A helical binder faces a mixed chemical problem at this site on a sulfotransferase family protein from Planctomycetota. A short target helix and its neighboring loops set leucine, cysteine and aromatic side chains beside the positive charges of arginine and lysine, so a partner has to contend with both oily and charged surface. No experiment lies behind this account: the structures and the outcomes were all computed.

The target sequence: MYALPVGTRTRMRTDAMPIFEKNGRRVAFIHIPKAAGSSVETMFRADGWSTSLYKEAYDGYTVSEQHRTYASVKETVGDLDEIDSFVITRDPLSRLISEWHYQTEKVKSSKLNFDDFVRHVECSLKLHKNYWDNHWRSQVDFLDENIDAVIKMESMNRELPDFLRNKGIMEDPRIPHVNRHEKKSVDGGLHISAESKDRILRMYGRDYVVLGYEPVFPETG

The starting binder, a 65-residue minibinder: NEKKKELFAEIAQILKEVKKKDGGKSEKYKLLKDFYIYFKKQPIEEVSEKQLKDLKEEAEELLSE

The binder's second helix lay along target His120, Ser124, Leu127 and Tyr131 and reached the loop bearing Tyr61. Its third helix and tail faced target Arg119, Cys123, Lys126 and Leu127. Each design was made from, and compared with, the best one so far, called the template. Swaps always refer to the binder.

The first swap, L55K, replaced a third-helix leucine that rested against target Leu127. The design ranked far worse, and no reliable pose emerged. A charged group probably sat badly where two leucines had shielded each other from water.

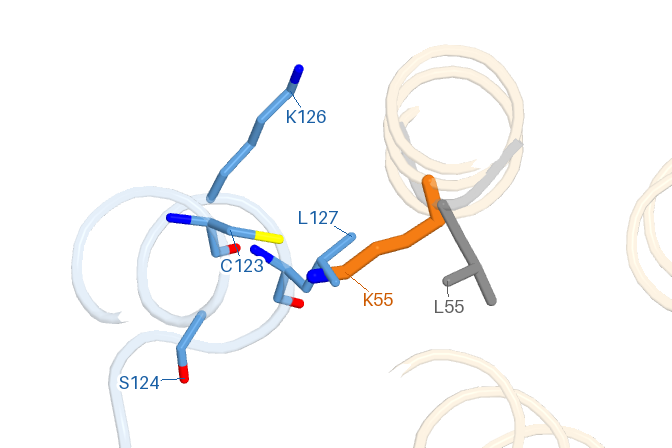
L55K laid onto the earlier pose near target Cys123, Ser124, Lys126 and Leu127, with the old side chain gray, the new one orange and target residues blue. Each close-up shows one of several predicted models, with close polar atoms joined by dashes; the text follows the consensus of the predictions, so the two can differ.

E61D shortened a third-helix glutamate that only grazed target Arg119. The ranking was essentially unchanged, and the template stayed. Asp61 held no lasting contact, which suggested that the original touch had mattered little.

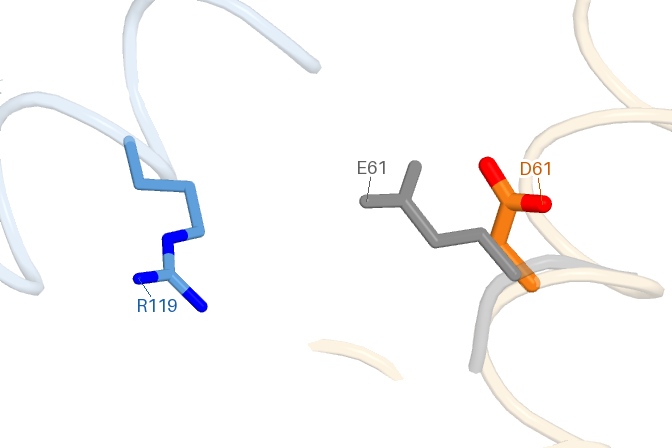
E61D beside target Arg119.

In the second helix, E27L removed a glutamate that hydrogen-bonded to target Ser110 and the Lys111 backbone and leaned on Ser110 and Leu112. This design ranked lower. Leu27 lay against target Leu112 and His120, but a hydrocarbon cannot accept hydrogen bonds, and the new packing apparently did not make up the difference.

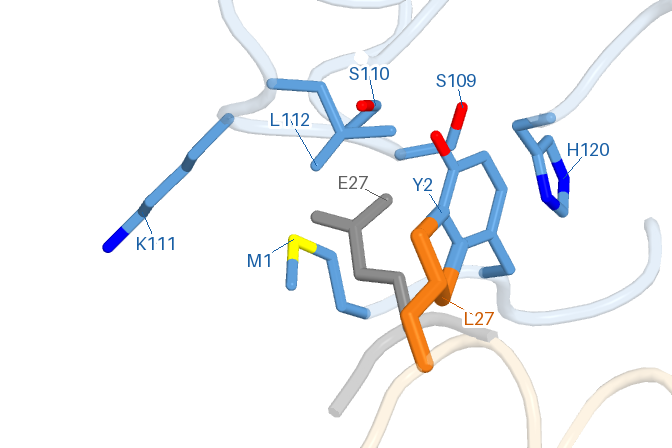
E27L with target residues including Ser110, Lys111, Leu112 and His120.

L31A and D54Q came together. Binder Leu31 had nestled against target His120, Ser124 and Tyr131, and Asp54 against Lys126. The pair ranked far lower and left the pose uncertain. Cutting leucine back to a methyl group may have hollowed out the interface, though the loss of an acid beside a lysine could also have contributed.

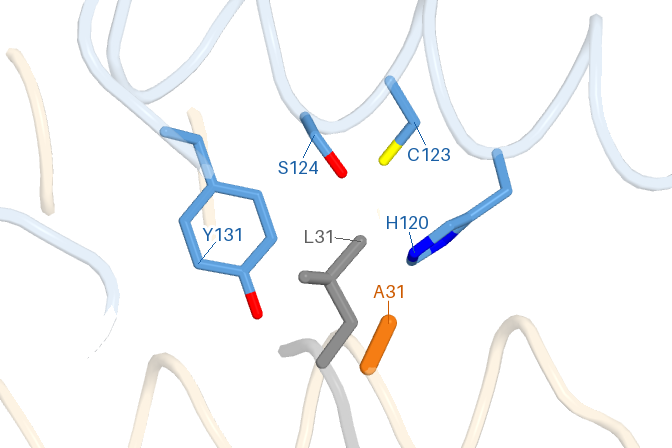
L31A among target His120, Cys123, Ser124 and Tyr131.

E58Q and E61Q turned two third-helix acids into amides. Glu58 had touched target Cys123 and formed a salt bridge with Lys126, while Glu61 brushed Arg119. A much worse ranking followed. Gln58 still met Cys123, but the bridge was gone, as was binder Asp54's contact with Lys126. Because the shape changed so little, lost negative charge was the likely cause.

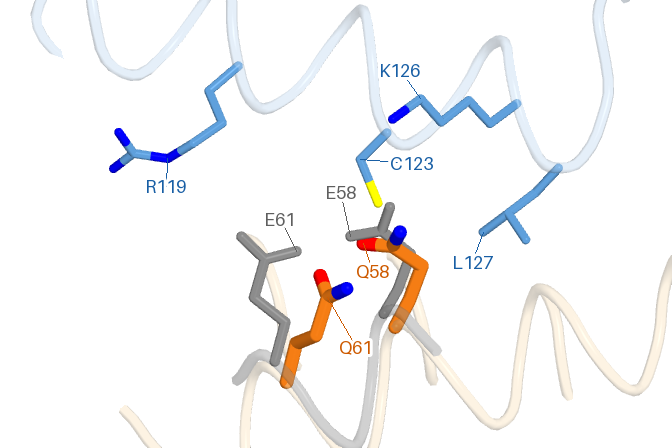
E58Q and E61Q with target Arg119, Cys123, Lys126 and Leu127.

E6Q altered a first-helix residue with no regular target contact, and K28M replaced a second-helix lysine close to the like charge of target Arg119. The design ranked higher and became the template. Met28 settled against target Arg119 and Cys123, and binder Phe39 reached target Leu127, although binder Glu27 gave up its hydrogen bonds. Exchanging repulsion for flexible, nonpolar packing was a plausible explanation, but neither swap was tested alone.

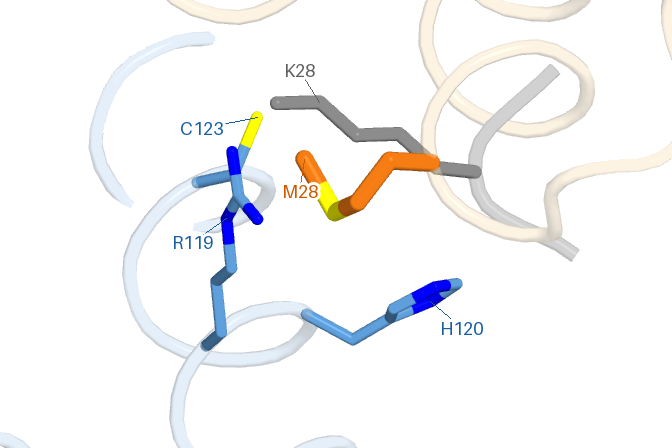
K28M beside target Arg119, His120 and Cys123.

M28W put a large ring in place of the methionine on target Arg119 and Cys123, while D54V replaced an aspartate now just skimming Lys126 and Leu127. Together they ranked worse. Trp28 touched target Asp116, Arg119 and His120 but not Cys123, and Val54 pressed on Lys126 and Leu127. The ring may have fitted poorly, or the acid may have been missed; added contact was evidently not enough.

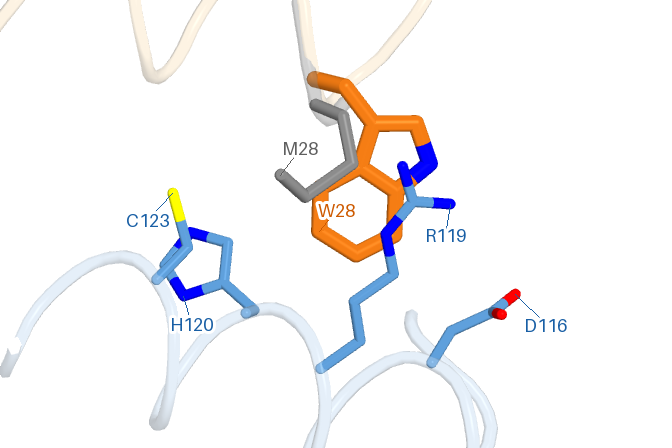
M28W with target Asp116, Arg119, His120 and Cys123.

M28V shortened the same methionine, and L55N made the leucine on target Leu127 polar. This combination ranked far below the template. Val28 reached only target Arg119, while Asn55 remained against Leu127. Binder Leu31 gained a contact with target Ser124, and binder Glu58 shifted its packing from Cys123 to Lys126. Shorter reach and an amide on an oily surface were both plausible costs.

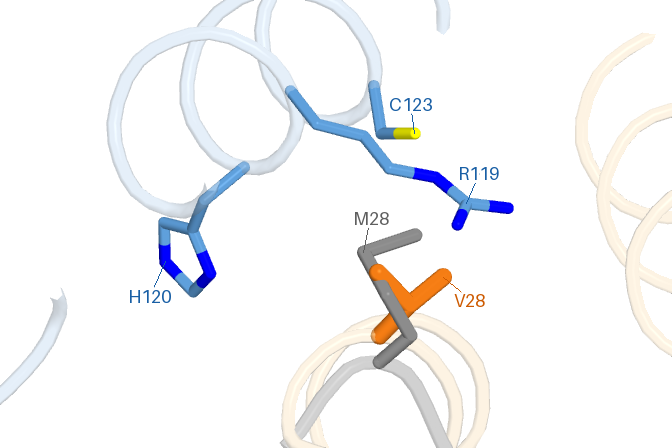
M28V near target Arg119, His120 and Cys123.

E58D and E65Q altered the glutamates that formed salt bridges with target Lys126 and Arg119, respectively. The result ranked lower. Asp58 kept both its bridge and its contact with target Cys123, whereas Gln65 scarcely met Arg119. Binder Glu27 regained its hydrogen bonds and Leu31 touched target Tyr131, yet these seemed not to offset the lost bridge at the tail or any cost of the shorter acid.

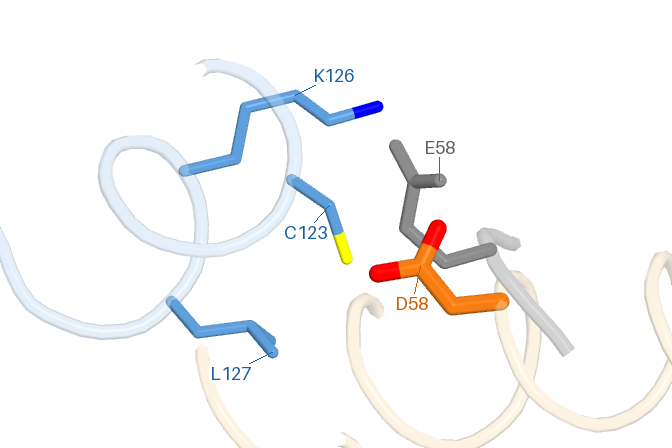
E58D with target Cys123, Lys126 and Leu127.

K19I changed a first-helix lysine that had no sustained contact with the target. The design ranked better and was adopted as the template. Ile19 made no such contact either, so the interface offered no explanation; an effect on the binder's own fold was possible.

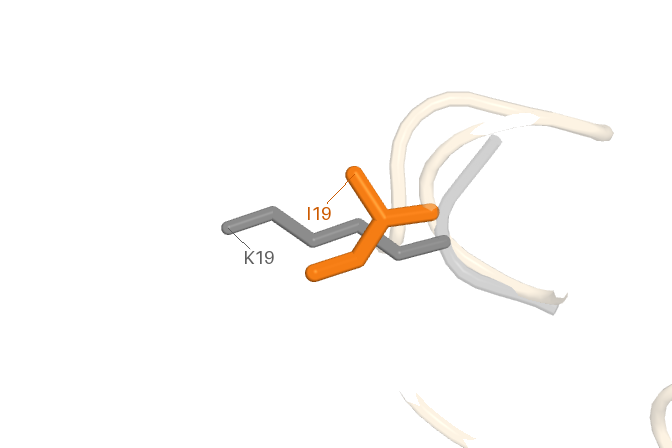
K19I, with no target residue close enough to draw.

A12K in the first helix and K53E in the third also changed residues lying clear of the target. This pair ranked worse. Both new side chains stayed clear as well, and the contacts did not account for the decline.

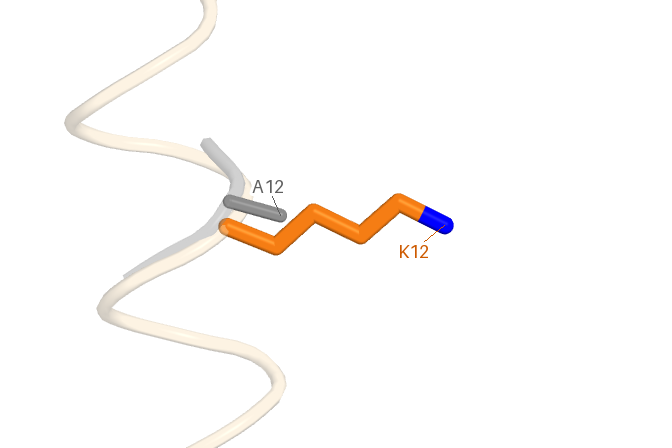
A12K, with no target residue within drawing range.

Y38R, E58W and E65L replaced a second-helix tyrosine lying on target Tyr61 and His128, along with the glutamates paired with Lys126 and Arg119. The design ranked much lower, with no dependable pose. It had exchanged an aromatic ring for a positive charge and removed two acids facing basic residues, and any of these changes might have been responsible.

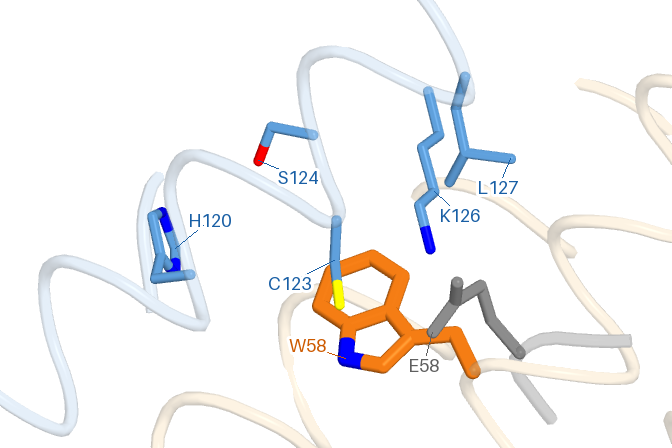
E58W with target His120, Cys123, Ser124, Lys126 and Leu127.

K16A trimmed a first-helix lysine that did not engage the target. It ranked far worse. Ala16 likewise had no persistent partner there, leaving this large effect unexplained by contacts.

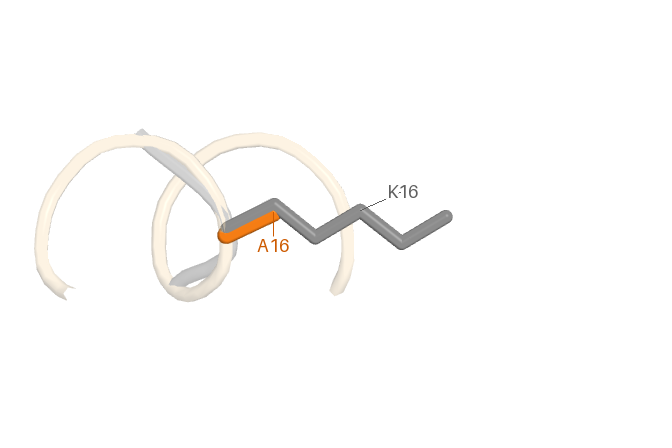
K16A, with the old binder laid onto the new pose and no target residue near enough to draw.

M28A and E65F replaced the methionine, which now lay across target Arg119, His120 and Cys123, and the glutamate bridging to Arg119. Their ranking was far lower. Ala28 lost touch with the target, Phe65 only brushed Arg119, and binder Phe39 left target Leu127, although Glu27 recovered its hydrogen bonds. Stripping Arg119 of both a packing partner and a countercharge probably contributed.

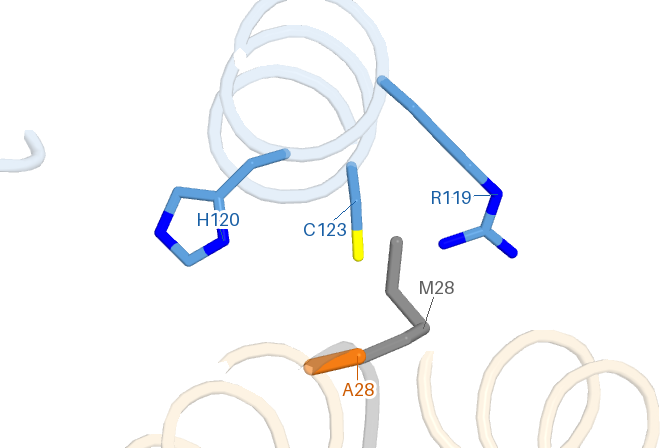
M28A near target Arg119, His120 and Cys123.

E65F appeared again with L31I, changing both the acid paired with target Arg119 and the leucine now seated on His120, Cys123 and Tyr131. The design ranked much worse. Ile31 retained only His120, and Phe65 found no stable partner. Isoleucine branches nearer the backbone than leucine and may have filled the space less well, but that effect could not be separated from the missing salt bridge.

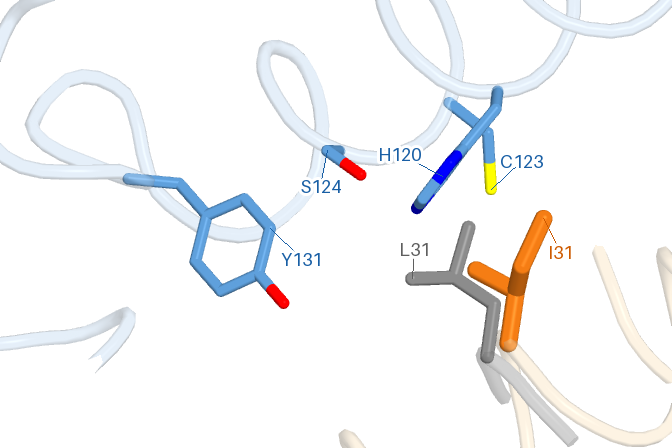
L31I among target His120, Cys123, Ser124 and Tyr131.

V18I in the first helix, S26T in the following loop and I37E in the second helix all changed residues without a settled target contact. The design ranked about level with the template, which was kept. None of the new residues engaged the target, and the swaps were either mild or offset one another.

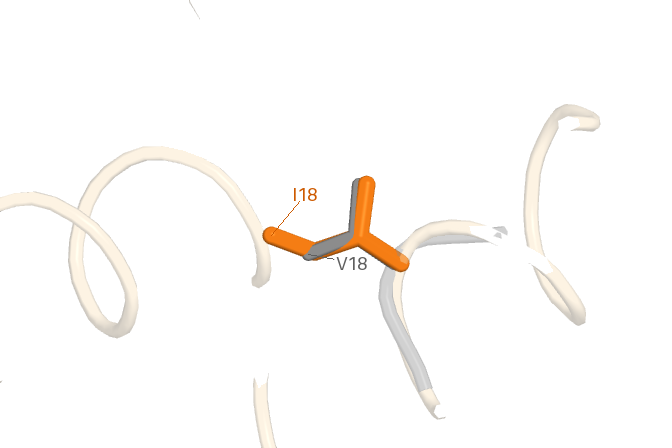
V18I, with no target residue close enough to show.

L32F and F39M changed two second-helix residues: a leucine at the fringe of target Cys123 and Leu127, and a phenylalanine resting on Leu127. This design ranked far lower. Phe32 made fuller contact with both target residues, but Met39 lost Leu127, and binder Phe35 came away from target Ser124 and Tyr131. Moving aromatic bulk along the helix may have unseated the ring between the two positions.

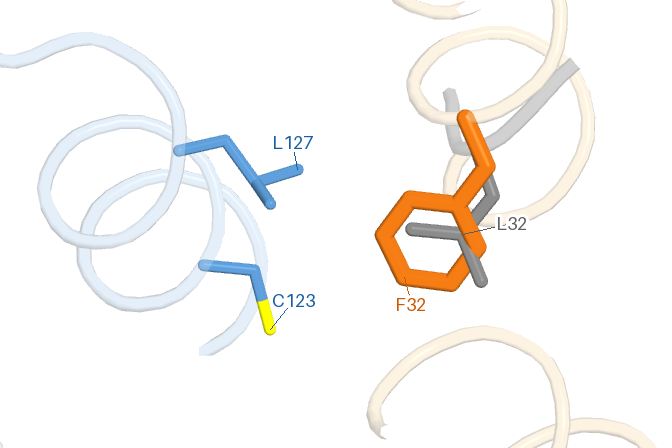
L32F beside target Cys123 and Leu127.

K3E and I11V in the first helix were combined with I37E, all at positions without regular target contact. The design ranked higher and became the template. The new residues remained off the interface, while binder Asp34 gained a hydrogen bond to target Tyr61. Added negative charge may have suited this basic site, but I37E had also been part of a design that ranked level, and no single swap could be credited.

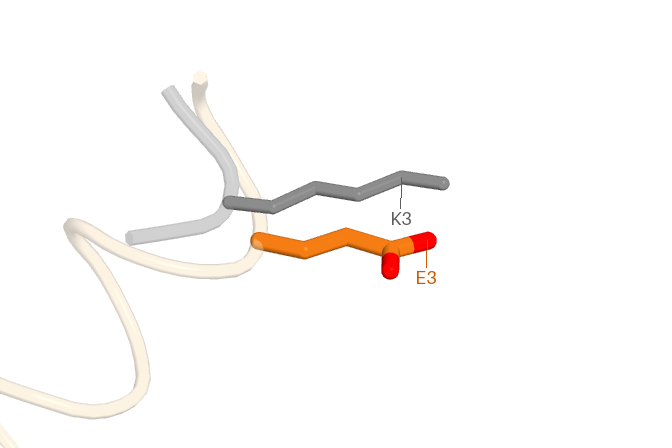
K3E, with no target residue near enough to appear.

That design was the best overall. It carried K3E, E6Q, I11V, K19I, K28M and I37E, ranked far higher than the starting binder, and had a confidently predicted interface.

Its sequence: NEEKKQLFAEVAQILKEVIKKDGGKSEMYKLLKDFYEYFKKQPIEEVSEKQLKDLKEEAEELLSE

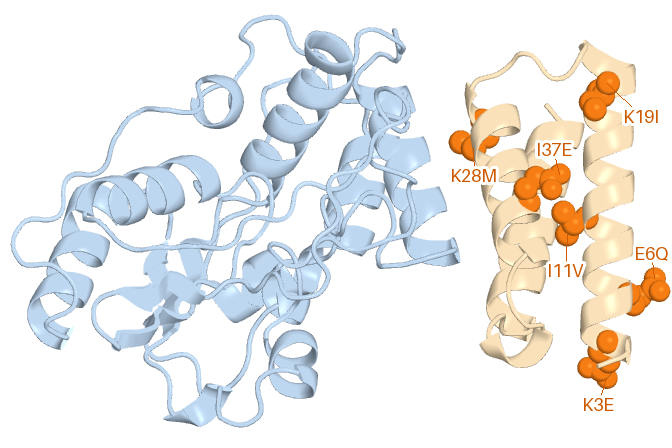
The final complex, with the target pale blue, the binder pale orange and side chains that differ from the start shown as orange spheres.

The predictions favored a nonpolar center on the binder. Leu31 fitted against target His120, Cys123 and Tyr131, while Phe35 spanned target Tyr61, Ser124, Leu127, His128 and Tyr131. Binder Tyr38 laid its ring on target Tyr61 and His128, and Phe39 and Leu55 covered target Leu127. At binder position 28, the preferred designs had a long, flexible, uncharged methionine against target Arg119 and His120.

Around that center, the predictions favored acids at binder positions 58 and 65, paired with target Lys126 and Arg119. Binder Asp34 and Gln51 supplied hydrogen bonds to target Tyr61 and the Leu127 backbone, though neither was varied. Glutamate was preferred to leucine at binder position 27, even though its hydrogen bonds came and went.

The changes to avoid, by these computations, were charged or polar groups at binder position 55, positive charge near target Arg119, loss of the bridging acids, and resizing or reshaping of the central side chains. Most of those lessons rested on combined swaps and remained inferences. Positions off the interface also needed care, since the predictions favored Ile19 and Lys16 without either holding a contact with the target.